The starting design is a helical minibinder of 77 residues, set against a nucleotidyltransferase domain-containing protein from Hyphomicrobiales. All structures and outcomes here are computed, and none has been measured.

Target sequence: MSASKASTADLYAPPDDVAVNQAIEEYARAVREVYGPRVKGVYLFGSRARGDHTPASDADIAVVLDDGNWRNWTEIKRLTDIAYDLLVETGADVEAWPVRVSEWKDPACHQNPDLVRRMQRDQRPVGSQDG

Starting binder: MDDFDIYEFLFFQIIGYFDKYPEYAKENKNPKKIKRVIHIIREKILKLREMIRNIDDDEIKEILEILFILVEELMNQ

Folding the sequences together gives this model.
Amino acid sequence: MSASKASTADLYAPPDDVAVNQAIEEYARAVREVYGPRVKGVYLFGSRARGDHTPASDADIAVVLDDGNWRNWTEIKRLTDIAYDLLVETGADVEAWPVRVSEWKDPACHQNPDLVRRMQRDQRPVGSQDG
Amino acid sequence: MDDFDIYEFLFFQIIGYFDKYPEYAKENKNPKKIKRVIHIIREKILKLREMIRNIDDDEIKEILEILFILVEELMNQ
Repeated sequence: MSASKASTADLYAPPDDVAVNQAIEEYARAVREVYGPRVKGVYLFGSRARGDHTPASDADIAVVLDDGNWRNWTEIKRLTDIAYDLLVETGADVEAWPVRVSEWKDPACHQNPDLVRRMQRDQRPVGSQDG
Repeated sequence: MDDFDIYEFLFFQIIGYFDKYPEYAKENKNPKKIKRVIHIIREKILKLREMIRNIDDDEIKEILEILFILVEELMNQ
């Protein structure tokens, strides 16, 4: 039974893995459009990068940005606005984490070093390739 | 304390979604998308409530409870 869906199930059902992967690529593209050359890398990490996710798992994205005029609120707001638009358009739940490039290079400088180390251990590059 | 950035990030993400929701809901472009958005906001609130259960910050807990009540009302429309 491939096509029979109740309308309630459709309202809450997460997208399938193909749709989530397409959304992740679109997220990376949108981030690069907003930030331009400040983007030093966009990486999938967490359960979807490791392949041990469930259909309901969010997609964890590290957005590595040039240190520049960094303000936590500004960067979180911008990344969240992009994620909200994507959620509306695709149903995919992207959780994007801004990381200063200096802290990516030296996780001990980050307020949560273990998080950055997990990002790096899991990481899979997404979106346009620069290297 | 060592989870400070994580729960702060999630709290601000929830606030950001609520900031955008009223304009989206007024336009009412797609009921299916609206319900999906509400569901995700609810799940993020529940995740954060569990994360901060042992953090001594009554103000963030109070705000989160108010947001949860609002989300529950939106789910029941």

The binder's first helix lies along the target helix running from W73 to V88, with binder I6 and F9 reaching target W97 on a nearby strand. Its second helix touches target L11, Y12, P14 and L87, and places binder K44 and K47 against an acidic target patch of D58, D93 and E95. Each design mutates the binder and is compared with the baseline, the best design so far.

What happens with F12A/Y17L in the first helix?

Prediction: The pair is computed to be neutral, and the baseline stays. Binder A12 still touches target W73 and adds I76, while L17 keeps target T80 and Y84 but loses L87. Neither aromatic ring appears essential here.

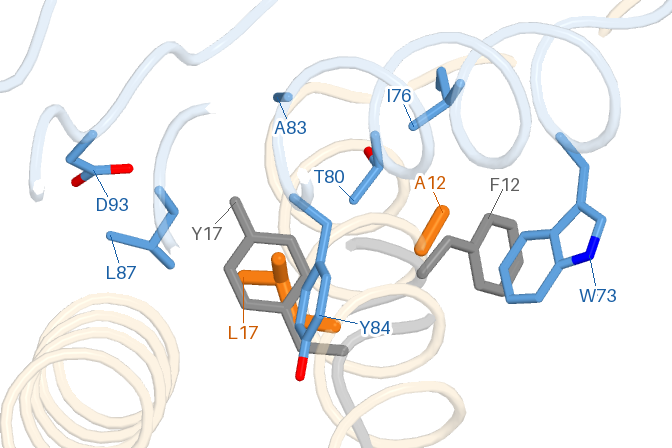
F12A/Y17L beside target W73, I76, T80 and Y84, with old side chains gray, new ones orange and target residues blue. Each close-up shows one of several predicted models, with close polar atoms joined by dashes; only those that persist from model to model count as bonds in the text.

How does G16A/K47N fare, with one mutation in each of the first two helices?

Prediction: It is favored by the calculation and becomes the baseline. Binder G16 only grazes target T80, whereas A16 nestles against W73, K77 and T80. Binder N47 gives up the lysine's salt bridges to target D58 and E95. The added methyl plausibly fills a small hollow and steadies the helix, though neither mutation is tested alone.

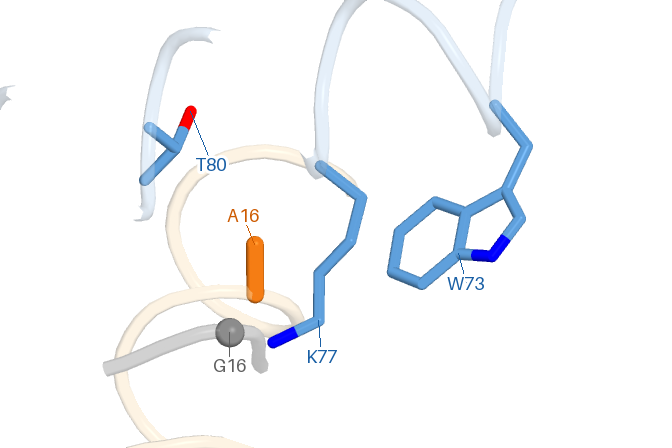
G16A among target W73, K77 and T80.

What does P31I/R36K do in the second helix?

Prediction: It is strongly disfavored, and no reliable binding arrangement emerges. In the baseline, binder P31 has no lasting target contact, while R36 rests on target P14 and hydrogen-bonds to the G91 backbone. Lysine may not replace arginine's broad, flat tip, or removing proline may alter the start of the helix.

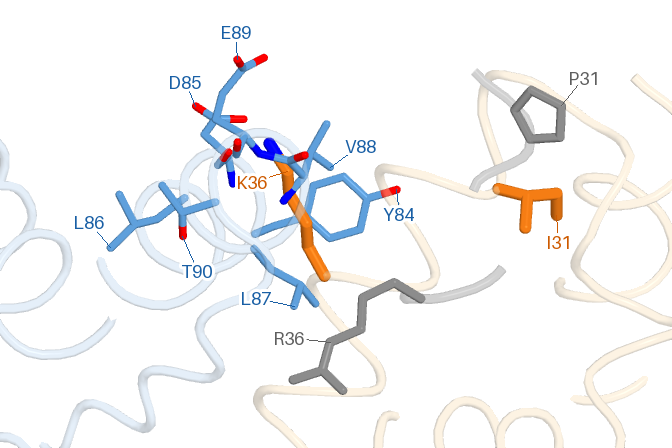
P31I/R36K laid onto the baseline pose, near target residues Y84 to T90.

Does D5L/Y24K change the fit?

Prediction: Expected affinity is about the same, so neither mutation is kept. In the binder's opening loop, L5 loses the aspartate's hydrogen bond to target Q111. In the first helix, K24 stays on target Y84 and trades V88 packing for a salt bridge with D85. Gains and losses may cancel.

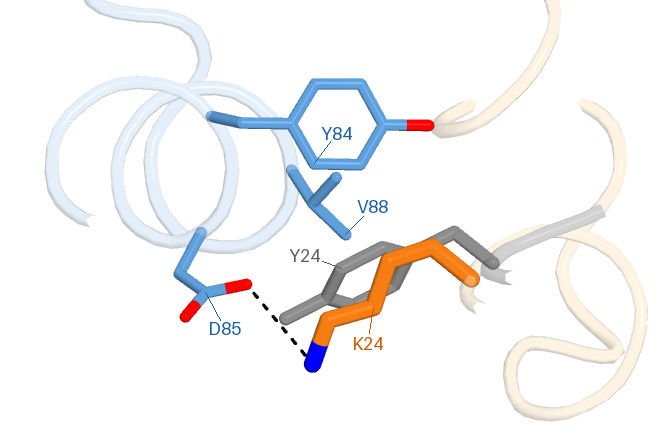
Y24K beside target Y84, D85 and V88.

What of F9L/M75L, in the first and third helices?

Prediction: This design is computed to be unfavorable. Binder L9 retains target I76 and W97 but no longer reaches P98, while L75 gains contact with target Y12. The backbone hydrogen bond from binder F4 to target N112 also disappears, so the cost may be spread over several sites.

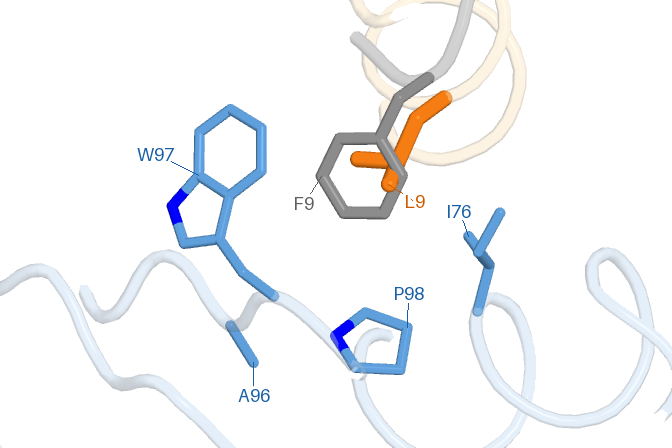
F9L with target I76, A96, W97 and P98.

How does F12H/K32R compare?

Prediction: It is expected to reduce affinity. Binder H12 touches target W73 and I76 just as phenylalanine does, and R32 in the second helix merely brushes target L11. A polar ring may suit that hydrophobic surface poorly, but binder F4 also loses its bond to target N112, and binder K33 leaves target V88.

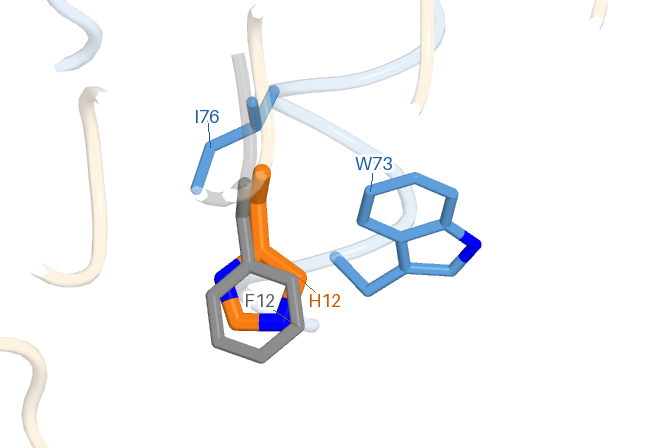
F12H against target W73 and I76.

What follows from A16K/E43D?

Prediction: The calculation strongly disfavors it. Binder K16 keeps target T80 and forms a salt bridge with D81, but abandons W73 and K77. Binder position 43, in the second helix, has no stable target contact either way. A long, charged side chain probably fits alanine's niche badly, and aspartate may also weaken its helix.

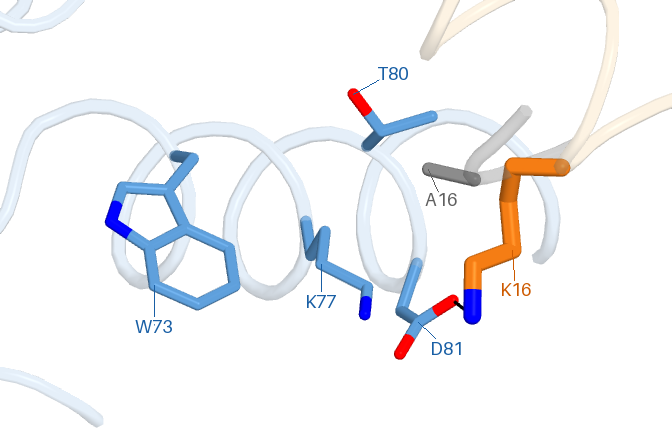
A16K with target W73, K77, T80 and D81.

Where does D5S/Q13M lead?

Prediction: It is expected to enhance affinity, and both mutations join the baseline. In the first helix, binder M13 exchanges glutamine's hydrogen bond to the target A96 backbone for packing against T80 and E95. Binder S5 loses the bond to target Q111 and only skims that loop. Flexible, nonpolar packing between the target's helix and strand may outweigh both bonds, although the two effects cannot be separated.

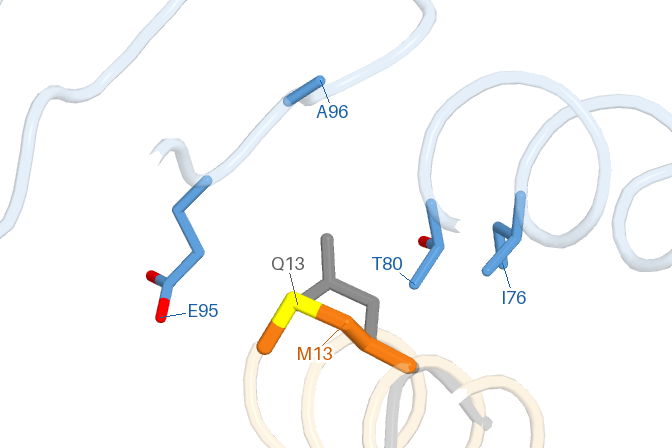
Q13M among target I76, T80, E95 and A96.

Does F9I/K35R make a difference?

Prediction: The computed result is essentially unchanged, and the baseline stands. Binder I9 holds target I76 and W97 without P98, suggesting that the P98 contact is dispensable. In the second helix, R35 makes only glancing contact with target Y12, like the lysine it replaces.

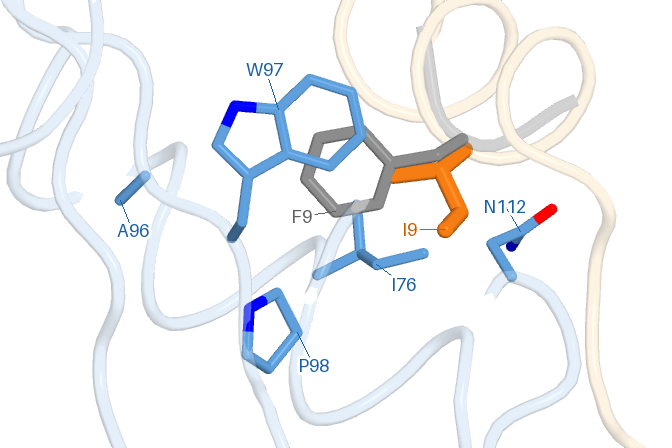
F9I near target I76, W97 and P98.

What is the effect of A16Q/K32D?

Prediction: The pair is disfavored by the calculation. Binder Q16 keeps target T80 and hydrogen-bonds to D81, but leaves W73 and K77, while binder D32 nearly loses touch with target L11. As with lysine at position 16, reaching a polar partner seems a poor exchange for alanine's close fit, though K32D may share the cost.

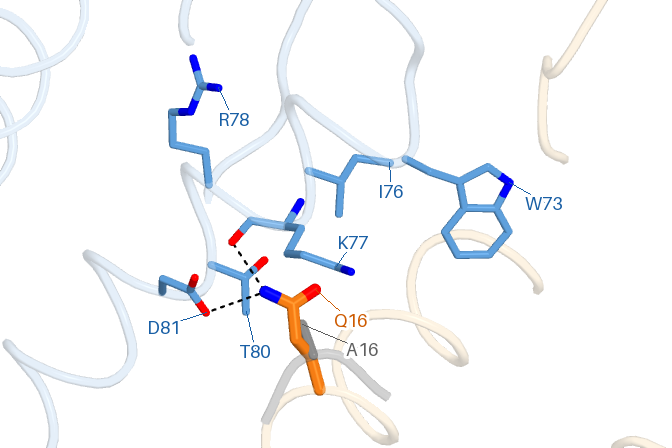
A16Q beside target W73, K77, T80 and D81.

How does the interface respond to Y17L/K44N?

Prediction: Affinity is expected to fall sharply, and the binder cannot be placed with confidence. In the baseline, binder Y17 lies on target T80 and Y84, and K44 forms salt bridges with target D93 and E95. Since Y17L is tolerated alongside F12A, losing the positive charge is the likelier cause.

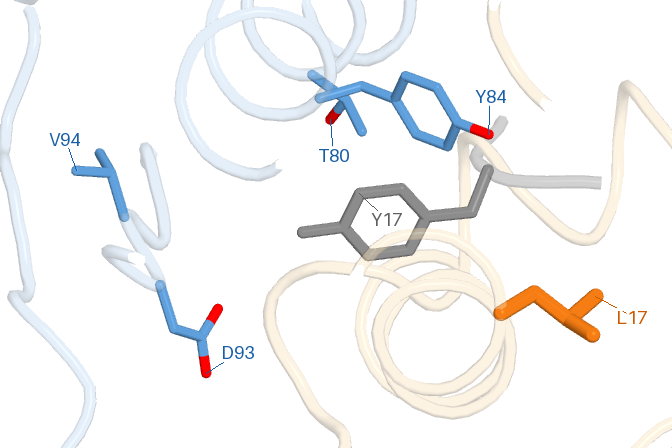
Y17L laid onto the baseline pose, with target T80, Y84, D93 and V94.

What happens with Y24W/K44I?

Prediction: It is computed to be highly unfavorable, again without a dependable pose. Tryptophan adds bulk where binder Y24 meets target Y84 and V88, and isoleucine cannot pair with target D93 and E95. Both designs lacking binder K44 fare alike, which points to its salt bridges without clearing Y24W.

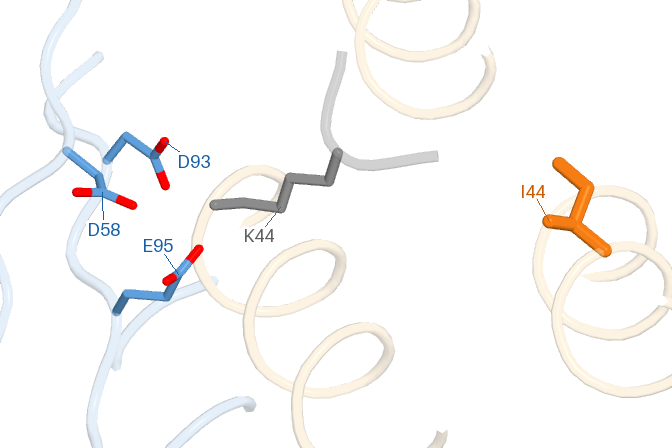
K44I laid onto the baseline pose, facing target D58, D93 and E95.

How does F4I/M13F fare, in the opening loop and first helix?

Prediction: It is strongly disfavored, and the binder shifts on the target. Binder I4 loses phenylalanine's packing on target N72 and I76, along with the backbone bond to N112. Binder F13 leaves target E95 and sits against T80, A83, Y84 and L87. The rigid ring may demand a different seat just as the loop loses its hold.

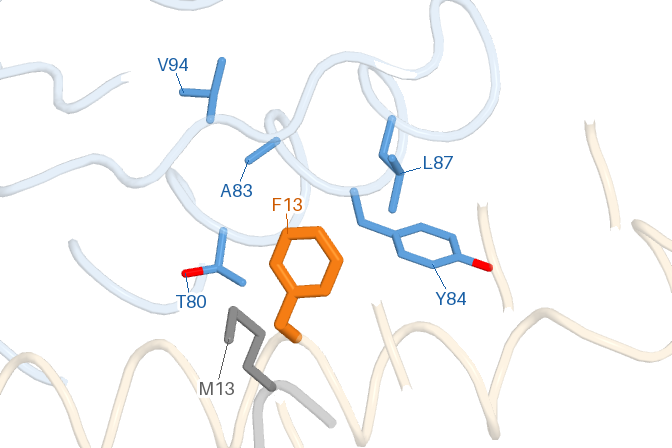
M13F with the old binder laid onto the new pose, near target T80, A83, Y84 and L87.

What about F4W/F9Y?

Prediction: This pair is computed to be favorable and is carried forward. Binder W4 keeps target N72 and the backbone bond to N112, while trading I76 for W73. Binder Y9 retains target I76 and W97 and trades P98 for N72. Binder D2 also gains a hydrogen bond to the target N72 backbone. Together, the larger aromatics seem to seat this end of the binder more snugly.

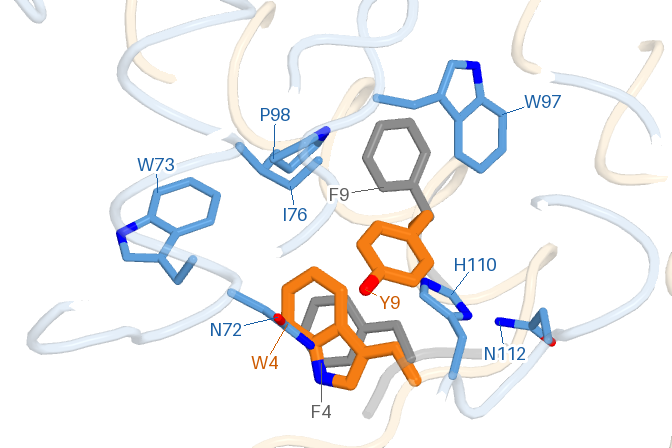
F4W/F9Y among target N72, W73, I76, W97 and N112.

Does D3N/K20R alter anything?

Prediction: The calculation has no clear preference, so the baseline remains. In the loop, binder N3 still touches target Q111. In the first helix, R20 reproduces lysine's packing on target D81 and Y84 and its salt bridge with D85, so either positive side chain appears to serve.

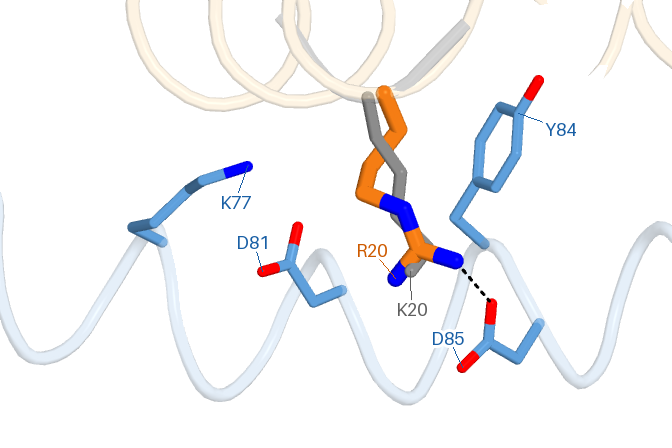
K20R beside target D81, Y84 and D85.

What comes of Y17L/D19M?

Prediction: Little change in affinity is expected, and the pair is not adopted. Binder L17 covers target T80 and Y84 as tyrosine does. Binder M19 replaces a salt bridge to target K77 with packing against W73 and K77, apparently an even trade.

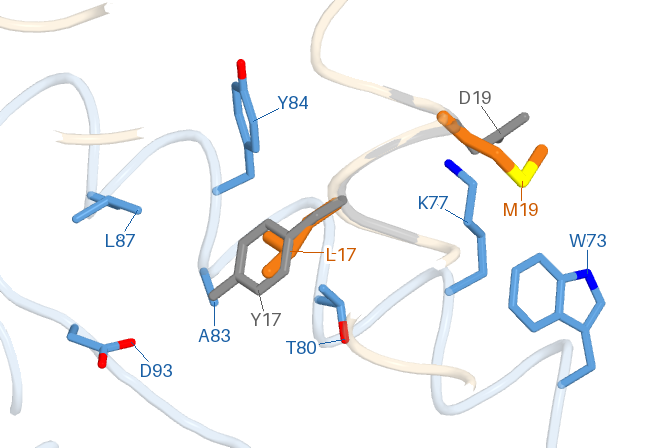
Y17L/D19M with target W73, K77, T80 and Y84.

How does N28Y/K33I compare, in the connecting loop and second helix?

Prediction: It is expected to reduce affinity greatly, and no trustworthy placement is found. In the baseline, binder N28 grazes target V88 and K33 rests against it. These modest contacts do not explain so large an effect.

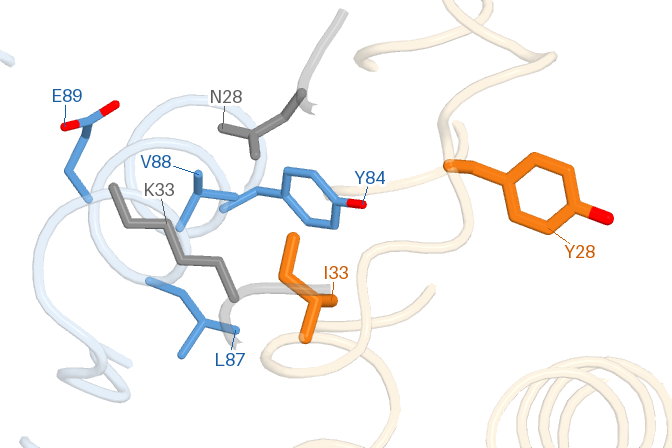
N28Y/K33I laid onto the baseline pose, near target Y84, L87, V88 and E89.

What does Y9M/I40L do?

Prediction: It is computed to be unfavorable. Binder M9 keeps target I76 and W97 but exchanges N72 for P98. In the second helix, L40 touches target L87 and D93 as isoleucine does, yet nearby binder R36 loses target P14 and its bond to the Y12 backbone. Either the missing ring or a nudge to the second helix could be responsible.

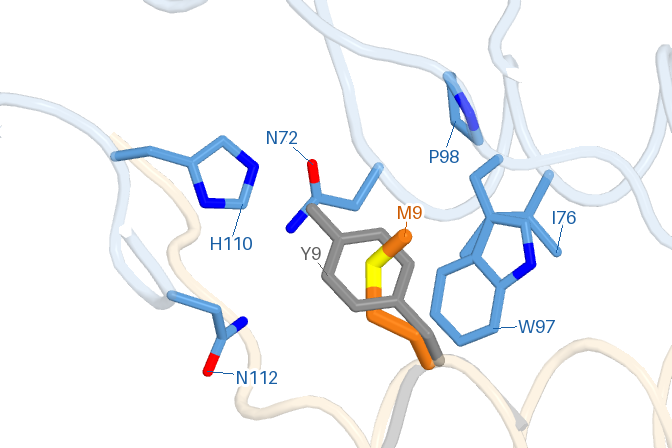
Y9M among target N72, I76, W97 and P98.

The best design overall carries F4W/D5S/F9Y/Q13M/G16A/K47N. The calculation strongly favors it over the start and predicts its interface with confidence.

Final binder: MDDWSIYEYLFFMIIAYFDKYPEYAKENKNPKKIKRVIHIIREKILNLREMIRNIDDDEIKEILEILFILVEELMNQ

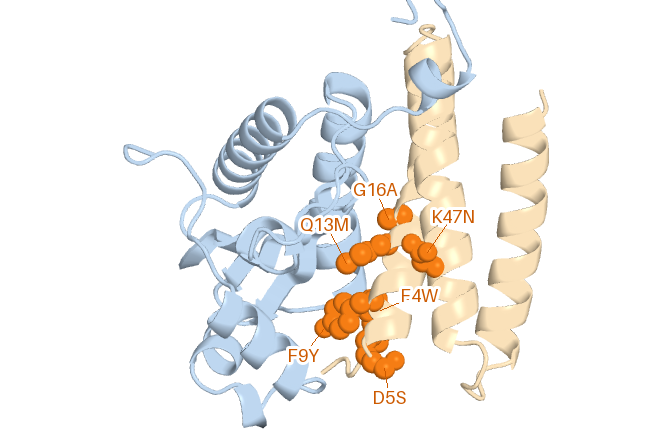
The whole final complex, with the target pale blue, the binder pale orange and side chains that differ from the start as orange spheres.

Against this target, the predictions favor close packing around target N72, W73, I76, T80 and W97. On the binder, that means tryptophan at 4, tyrosine at 9, flexible methionine at 13 and small alanine at 16, although each arrives as half of a pair. They also favor keeping positive charge opposite the target's acids, above all binder K44 against target D93 and E95, with lysine or arginine at binder position 20 against target D85. Binder R36, which bonds to the target backbone, seems worth preserving, whereas the salt bridges of binder K47 appear dispensable.

Binder positions 17 and 19 look more forgiving, accepting leucine and methionine respectively. The predictions disfavor designs with long polar side chains at binder position 16, histidine at 12 or an uncharged residue at 44. They also weigh against F4I/M13F, and against N28Y/K33I and P31I/R36K around the start of the second helix.